# Refining a minibinder against an LpdD-like protein

The target is an LpdD-like chaperone-like domain-containing protein from Eubacteriales, and the sequence here may represent just one domain.

Target sequence: MEDMIEIKRTKGRVSLKLNAIHLGEDLCIIITGGDRPHLGAITVGSKDVEASTFCFPKHKEDHITKVLYELFTASFDKNIVLCCGIHVDKIMKSEIDAISALCIEMIEELKSIINV

Starting binder, 75 residues: MRTEKEEKRIVKEIVAKVAKEEGGLELAAYYDPEEKMVYFASASKDHKKARKAVKKVLKELKKKGLDVDYKLYLN

Predicted starting complex, target first:
Amino acid sequence: MEDMIEIKRTKGRVSLKLNAIHLGEDLCIIITGGDRPHLGAITVGSKDVEASTFCFPKHKEDHITKVLYELFTASFDKNIVLCCGIHVDKIMKSEIDAISALCIEMIEELKSIINV
Amino acid sequence: MRTEKEEKRIVKEIVAKVAKEEGGLELAAYYDPEEKMVYFASASKDHKKARKAVKKVLKELKKKGLDVDYKLYLN
């Protein structure tokens, strides 16, 4: 049986979802959202192992994904994979700010749920 | 001459040092050596403190010969 954590945030037309699946003590995290979600980047590693990131071509919007990985792994020492794909057509500055704020909120809520 | 691995280590060390000096500020960073960019994130609600810390990190990196641009993501 698979335990799944689901966190959702919405502001305006920006809707994001975080899913987390336990792999024993390890964690698989997926962040998706926007009007045309896709798979943009995958980061794997742990606190003590240098992270390895694969980015699909031309996904400059995925830089927040890499820094969210760093934010989460500051307090989580087991193995993780973080997958992220967020896309909003003709995104406005306020929506970029909303995406980053909502992602940080979801990561912090995840840390609270798993007690780290 | 520094390798990219050494540059990544320097960025991590300085970010950790400055975060500690700022009272344990939550500050995460990803350094992209190709772009010469550091991407920061902070869950702190004290946005002024987070911005101060980032400026301090950038100043210390410049003293070490790393002149980088940045973006800061805030909660």

The site is a largely helical surface where the target's Ile64, Val67, Leu71 and Ile104 form a hydrophobic patch, flanked by His63, Lys66, Glu70, Glu108 and Lys111. The binder meets it with three strands and nearby loops. All structures and binding effects described here, however plausible, are predictions rather than measurements.

Every edit is in the binder. Each mutant is built on, and compared with, the best design so far, which I call the template.

## 1. p.Glu26Arg, p.Tyr73Lys, p.Asn75Asp

The binder's Glu26, in a loop, touches target Leu71 and pairs with Lys111, close to the like-charged Glu108. Tyr73, on the third strand, covers target Ile64, Val67 and Ser100, while the terminal Asn75 rests against Ile104.

Modeling suggests that the binder loses much of its affinity, so the starting design remains the template. No reliable pose emerges. Putting charges against hydrophobic residues is a plausible cause, though the edits cannot be separated.

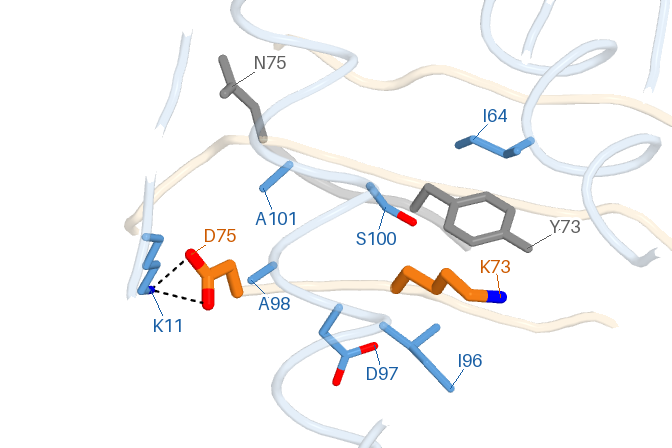
p.Tyr73Lys and p.Asn75Asp near target Ile64, Ser100 and Ala101, with old side chains gray, new ones orange and target residues blue. Only one of the repeated predictions is pictured each time, with dashes for its possible hydrogen bonds; a bond that most other predictions lack is treated as absent in the text.

## 2. p.Ala28Tyr, p.Tyr30Glu, p.Leu74Ile

On the binder's first strand, Ala28 lies against target Glu70 and Leu71, and Tyr30 contacts Val67 and Lys66, hydrogen-bonding to the latter. Leu74 only grazes the target around Ile104.

The predicted verdict is severe impairment, and the edits are dropped. The complex cannot be modeled with confidence. A ring may not fit in alanine's space, and glutamate would cover Val67 poorly.

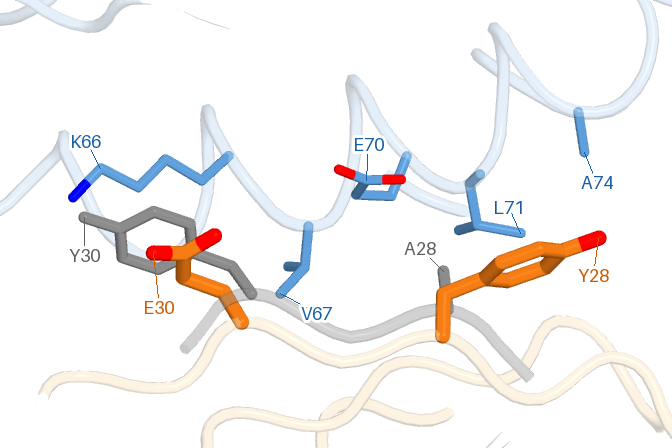
p.Ala28Tyr and p.Tyr30Glu beside target Lys66, Val67, Glu70 and Leu71.

## 3. p.Ala29Leu, p.Phe40Ser

Binder Ala29, on the first strand, and Phe40, on the second, both skim target Val67; Ala29 also brushes Glu70.

The modeled bond is about as strong as the template's, and the template stays. Both new residues remain peripheral, which may explain the tolerance, although binder Tyr30 and Ala41 lose their packing against Val67.

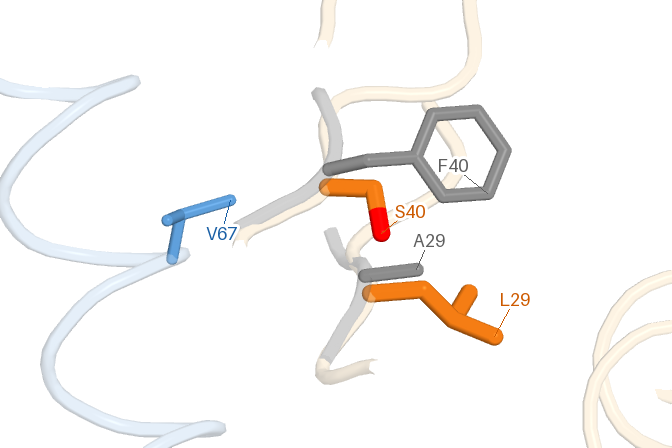
p.Ala29Leu and p.Phe40Ser with target Val67.

## 4. p.Glu35Asp, p.Ala41Glu

The binder's loop residue Glu35 hydrogen-bonds to target His63. Ala41, on the second strand, sits against Val67.

The pair is predicted to destabilize the complex greatly and is discarded. With no trustworthy pose, I can only infer that a carboxylate is costly to bury in the hydrophobic patch, and that the shorter aspartate may not reach His63.

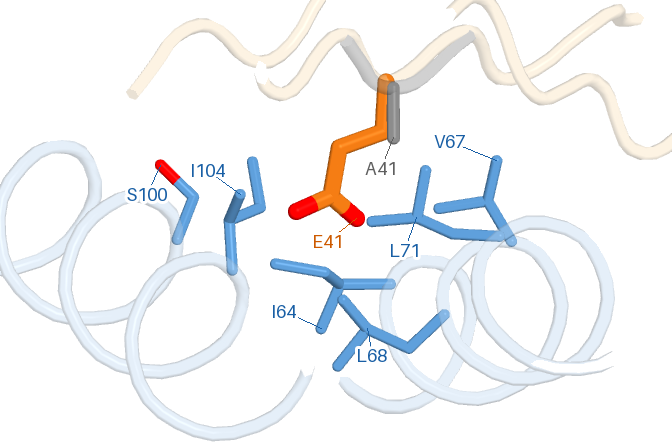
p.Ala41Glu, laid onto the earlier design's pose, among target Val67, Leu71 and Ile104.

## 5. p.Ala29Gly, p.Asp32Glu

Both sites are on the binder's first strand, where Ala29 skims target Val67 and Glu70, and Asp32 just reaches His63.

Against the template, predicted binding is stronger, and this mutant takes its place. Glu32 forms a salt bridge with target Lys66, probably thanks to its extra methylene, and binder Tyr30 now touches and hydrogen-bonds to His63. Gly29 remains marginal, but its share of the gain is unknown.

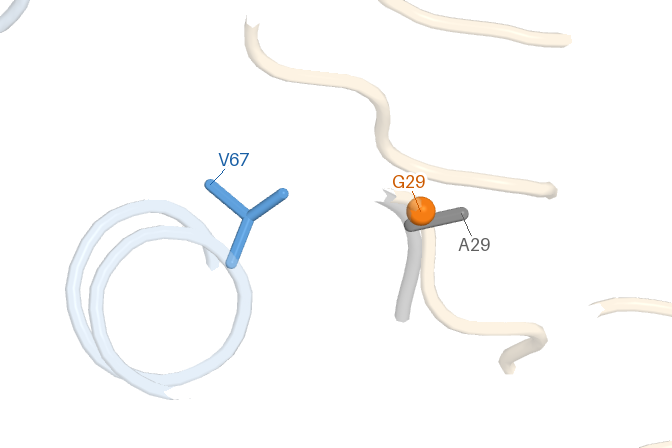
p.Ala29Gly near target Val67.

## 6. p.Glu26Lys, p.Tyr30Arg

Binder Glu26 sits between target Lys111, its salt-bridge partner, and Glu108. Tyr30 spans target His63, Lys66 and Val67.

The prediction flags an affinity loss, so neither edit is kept. Lys26 switches partners to Glu108, and Arg30 pairs with Glu70 but gives up His63 and Val67. The new salt bridges apparently do not repay what is lost.

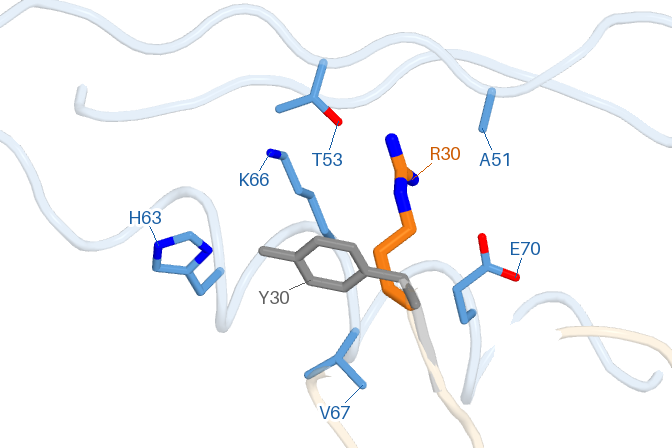
p.Tyr30Arg with target His63, Lys66, Val67 and Glu70.

## 7. p.Val38Ala, p.Ala41Val, p.Lys71Ile

Binder Ala41 touches only target Val67. The binder's Val38 and Lys71, on the second and third strands, have no lasting contact with the target.

Modeling suggests a gain in affinity, and all three edits enter the template. Val41 reaches target Val67, Leu71 and Ile104, while target Leu71 trades binder Ala28 for Ala43. Better filling of the patch is the likeliest explanation, though the other two edits, still without steady contacts, could act through the fold.

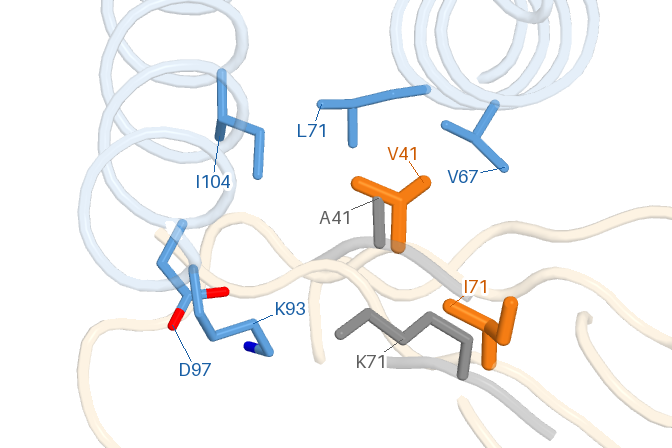
p.Ala41Val and p.Lys71Ile with target Val67, Leu71, Asp97 and Ile104.

## 8. p.Lys12Leu, p.Glu35Gln, p.Leu74Met

Lys12, on the binder's first helix, forms a salt bridge with target Glu70. Glu35 hydrogen-bonds to target His63, and Leu74 skirts Ser100, Ala101 and Ile104.

The computed verdict is a large impairment, leaving the template in place. Leu12 hardly reaches Glu70, Gln35 lets go of His63, and Met74 stays peripheral. Losing both polar links probably accounts for the drop.

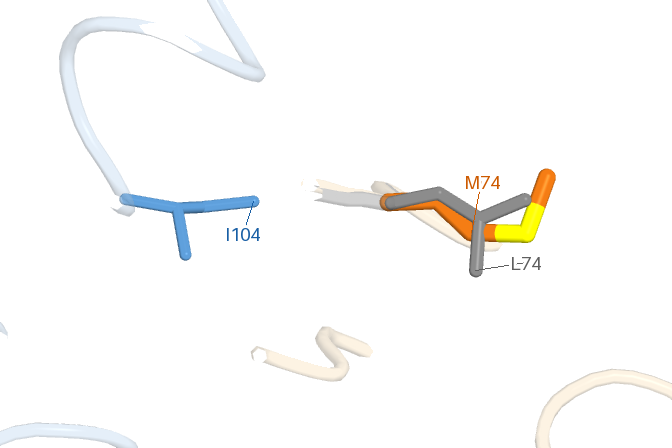
p.Leu74Met beside target Ile104.

## 9. p.Tyr30Phe, p.Tyr39Lys

Both binder tyrosines hydrogen-bond to target His63. Tyr39, on the second strand, also leans against it, while Tyr30 covers Lys66, Val67 and Glu70.

The modeled bond is weaker than the template's, and the mutant is set aside. Phe30 keeps the packing but lacks the hydroxyl, Lys39 merely brushes Val67, and binder Glu35 also releases His63. Stripping that histidine of its partners is the likely cost.

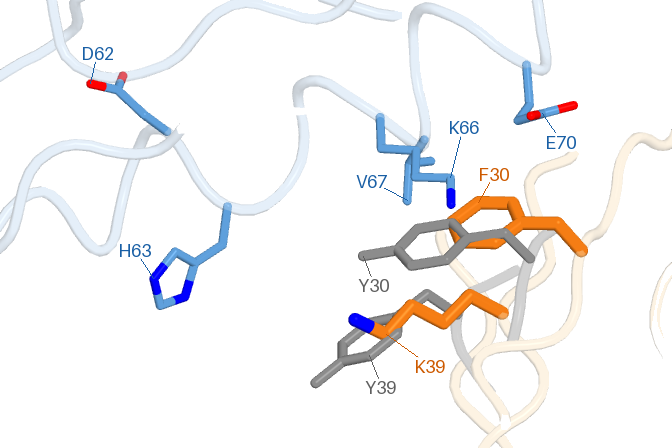
p.Tyr30Phe and p.Tyr39Lys around target His63, Lys66 and Val67.

## 10. p.Gly29Ala, p.Tyr30Asp, p.Val41Ala

Binder Gly29 skims target Glu70, Tyr30 stretches from His63 to Glu70, and Val41 contacts Val67, Leu71 and Ile104.

These edits are predicted to destabilize the complex markedly and are not retained. Asp30 still touches Lys66 and Val67, but loses the His63 bond and brings negative charge near Glu70. Ala41 reaches only Val67, and Ala29 stays marginal. Thinner packing and repulsion probably combine.

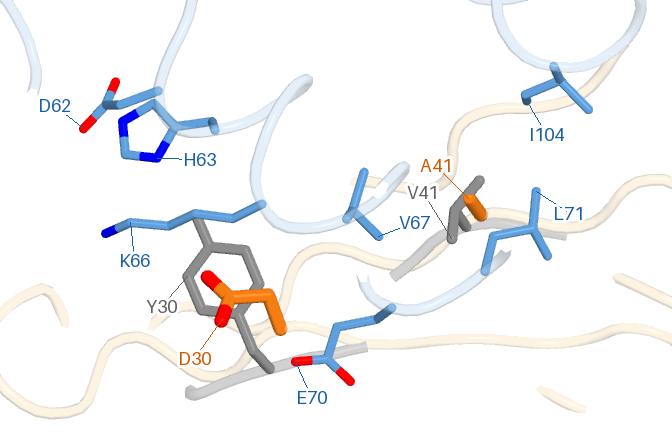
p.Tyr30Asp and p.Val41Ala facing target His63, Val67, Glu70, Leu71 and Ile104.

## 11. p.Arg2Lys, p.Glu4Lys, p.Phe40Val

Arg2 and Glu4, at the binder's amino terminus, make no persistent target contact, and Phe40 only grazes target Val67.

Predicted binding is stronger than the template's, so all three edits carry forward. None adds a contact of its own, but binder Lys45, in a loop, gains a salt bridge with target Glu105, and Ala28 regains target Leu71. The contacts do not reveal how the edits bring this about.

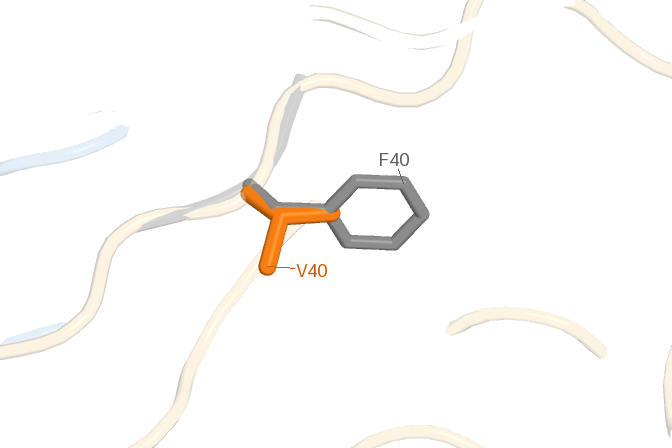
p.Phe40Val, with no target residue close enough to be drawn.

## 12. p.Gly29Ala, p.Tyr30Asp, p.Val41Ala

The edits of mutant 10 now meet the updated template. Binder Gly29 again skims target Glu70, Tyr30 bonds to His63 and covers Lys66, Val67 and Glu70, and Val41 spans the hydrophobic patch.

The prediction flags a large affinity loss, and the template stands. Binder Asp30 and Glu32 both pair with target Lys66, but position 30 abandons His63 and Val67, Ala41 misses Leu71 and Ile104, and the Lys45 bridge disappears. Charge pairing again seems a poor substitute.

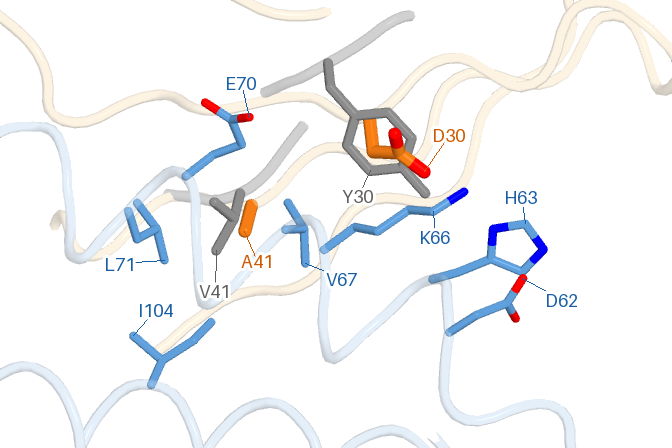
p.Tyr30Asp and p.Val41Ala with target Lys66, Val67, Leu71 and Ile104.

## 13. p.Tyr30Glu, p.Ser42Met, p.Asn75Lys

Binder Tyr30 links target His63 to the surface around Val67. Ser42, on the second strand, brushes target Ile104, and Asn75 lies against it.

Modeling suggests a steep loss of affinity, and the edits are rejected. No dependable pose is found. As in mutant 2, losing the ring is a suspect, though the longer side chains near Ile104 could also interfere.

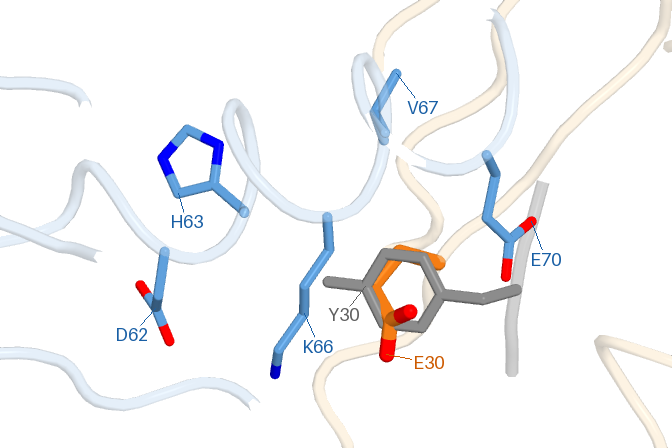
p.Tyr30Glu near target His63, Lys66, Val67 and Glu70.

## 14. p.Lys12Arg, p.Tyr30Lys

Binder Lys12 pairs with target Glu70, which Tyr30 also touches alongside His63, Lys66 and Val67.

The predicted verdict is heavy impairment, so the template is unchanged. Arg12 keeps the charge but loses the salt bridge, and Lys30 contacts only Lys66 and Glu70. Binder Glu32 pairs with Lys66, apparently too little to offset those losses.

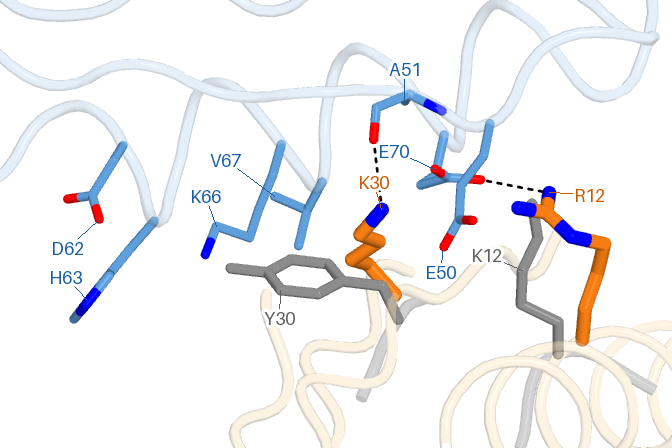
p.Tyr30Lys and p.Lys12Arg with target His63, Lys66, Val67 and Glu70.

## 15. p.Lys12Glu, p.Lys45Arg, p.Asn75Asp

Binder Lys12 and Lys45 pair with target Glu70 and Glu105, respectively, and Asn75 touches Ile104.

The modeled bond is far weaker than the template's, and nothing is kept. The binder cannot be placed reliably. Glu12 would plausibly turn attraction to Glu70 into repulsion, although Asp75, also present in mutant 1, may contribute.

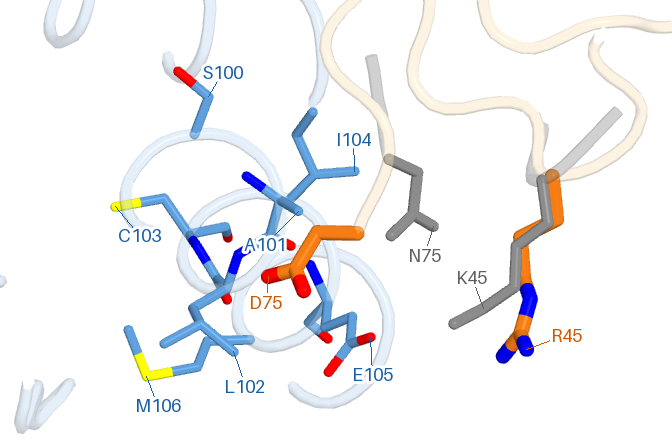
p.Asn75Asp and p.Lys45Arg, laid onto the earlier design's pose, near target Ala101, Ile104 and Glu105.

## 16. p.Lys12Asn, p.Tyr30Asp, p.Val40Phe

Binder Lys12 and Tyr30 both engage target Glu70, with Tyr30 also holding His63, Lys66 and Val67. Val40 just skims Val67.

The combination is predicted to destabilize the complex severely and is dropped. Asn12 disengages, Asp30 is left with only an unfavorable approach to Glu70, and Phe40 stays marginal. Replacing a salt bridge with like charges probably compounds the loss of the ring.

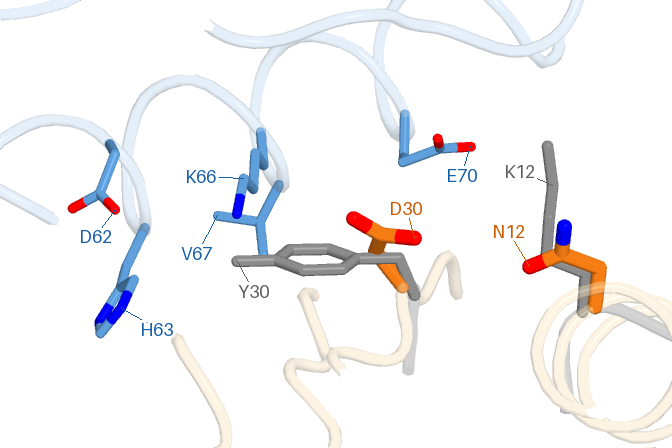
p.Tyr30Asp and p.Lys12Asn around target His63, Lys66 and Glu70.

## 17. p.Tyr30Trp, p.Ala43Met

Binder Tyr30 lies across target Lys66, Val67 and Glu70 and bonds to His63. Ala43, in a loop, sits against target Glu108.

Against the template, predicted binding is far weaker, and neither edit survives. No convincing pose results. Both side chains grow, so crowding is plausible, and tryptophan also lacks the hydroxyl that reaches His63.

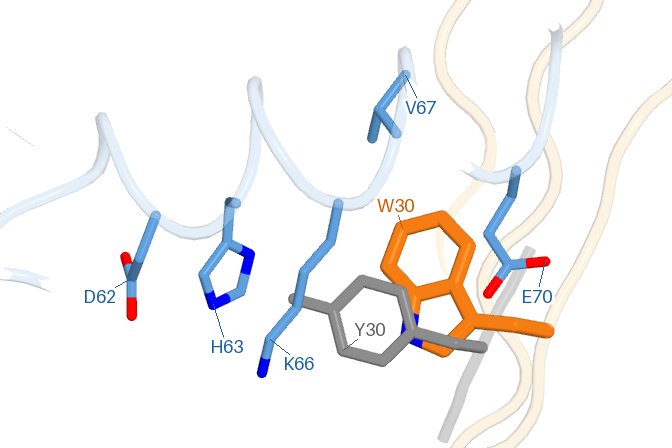
p.Tyr30Trp beside target His63, Lys66, Val67 and Glu70.

## 18. p.Tyr30Phe, p.Val41Thr, p.Leu74Tyr

Binder Tyr30 hydrogen-bonds to target His63, Val41 nestles among Val67, Leu71 and Ile104, and Leu74 grazes the edge of the site.

The prediction flags a major affinity loss, and the template holds. The pose is too uncertain to read. Phe30 keeps its packing in mutant 9, so the deeper loss here may involve threonine's hydroxyl entering the hydrophobic patch, or the bulk of Tyr74.

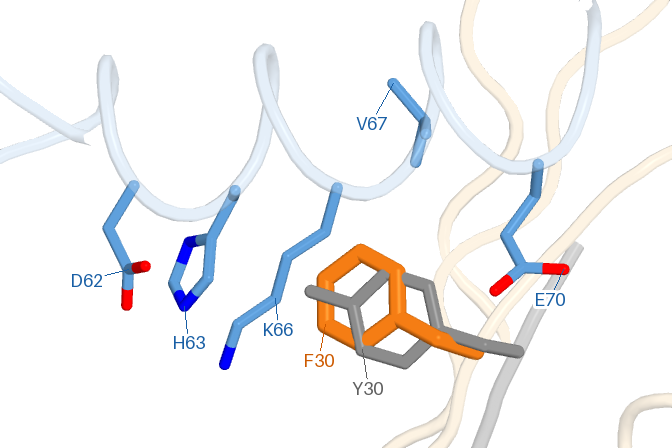
p.Tyr30Phe with target His63, Lys66, Val67 and Glu70.

## The resulting design

The best design is mutant 11, which combines p.Arg2Lys, p.Glu4Lys, p.Ala29Gly, p.Asp32Glu, p.Val38Ala, p.Phe40Val, p.Ala41Val and p.Lys71Ile. It is predicted to bind far better than the starting binder, with a confidently modeled interface.

Final sequence: MKTKKEEKRIVKEIVAKVAKEEGGLELAGYYEPEEKMAYVVSASKDHKKARKAVKKVLKELKKKGLDVDYILYLN

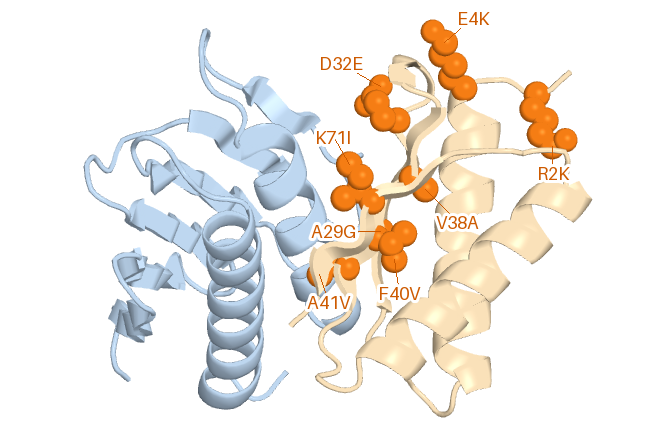
The whole final complex, with the target pale blue, the binder pale orange and side chains that differ from the start as orange spheres.

## What this target wants

The predictions favor hydrophobic cover over the target's central patch: valine at binder position 41 against Val67, Leu71 and Ile104, with Tyr73 over Ile64 and Val67. Small residues at binder positions 28 and 43 and a neutral Asn75 complete the packing.

They also favor hydrogen bonds to target His63 from binder Tyr30, Glu35 and Tyr39. Tyrosine suits position 30 in supplying both a ring and a hydroxyl; every mutant replacing it fares worse, though each carries other edits too.

At the rim, the favored pairs are binder Lys12 with target Glu70, Lys45 with Glu105, and Glu26 with Lys111. Binder Glu32 can reach target Lys66, but that bridge is absent from the final model.

The predictions argue against polar or charged groups at binder position 41, extra bulk at 28 or 43, acids near target Glu70, and trading ring packing or His63 hydrogen bonds for new salt bridges.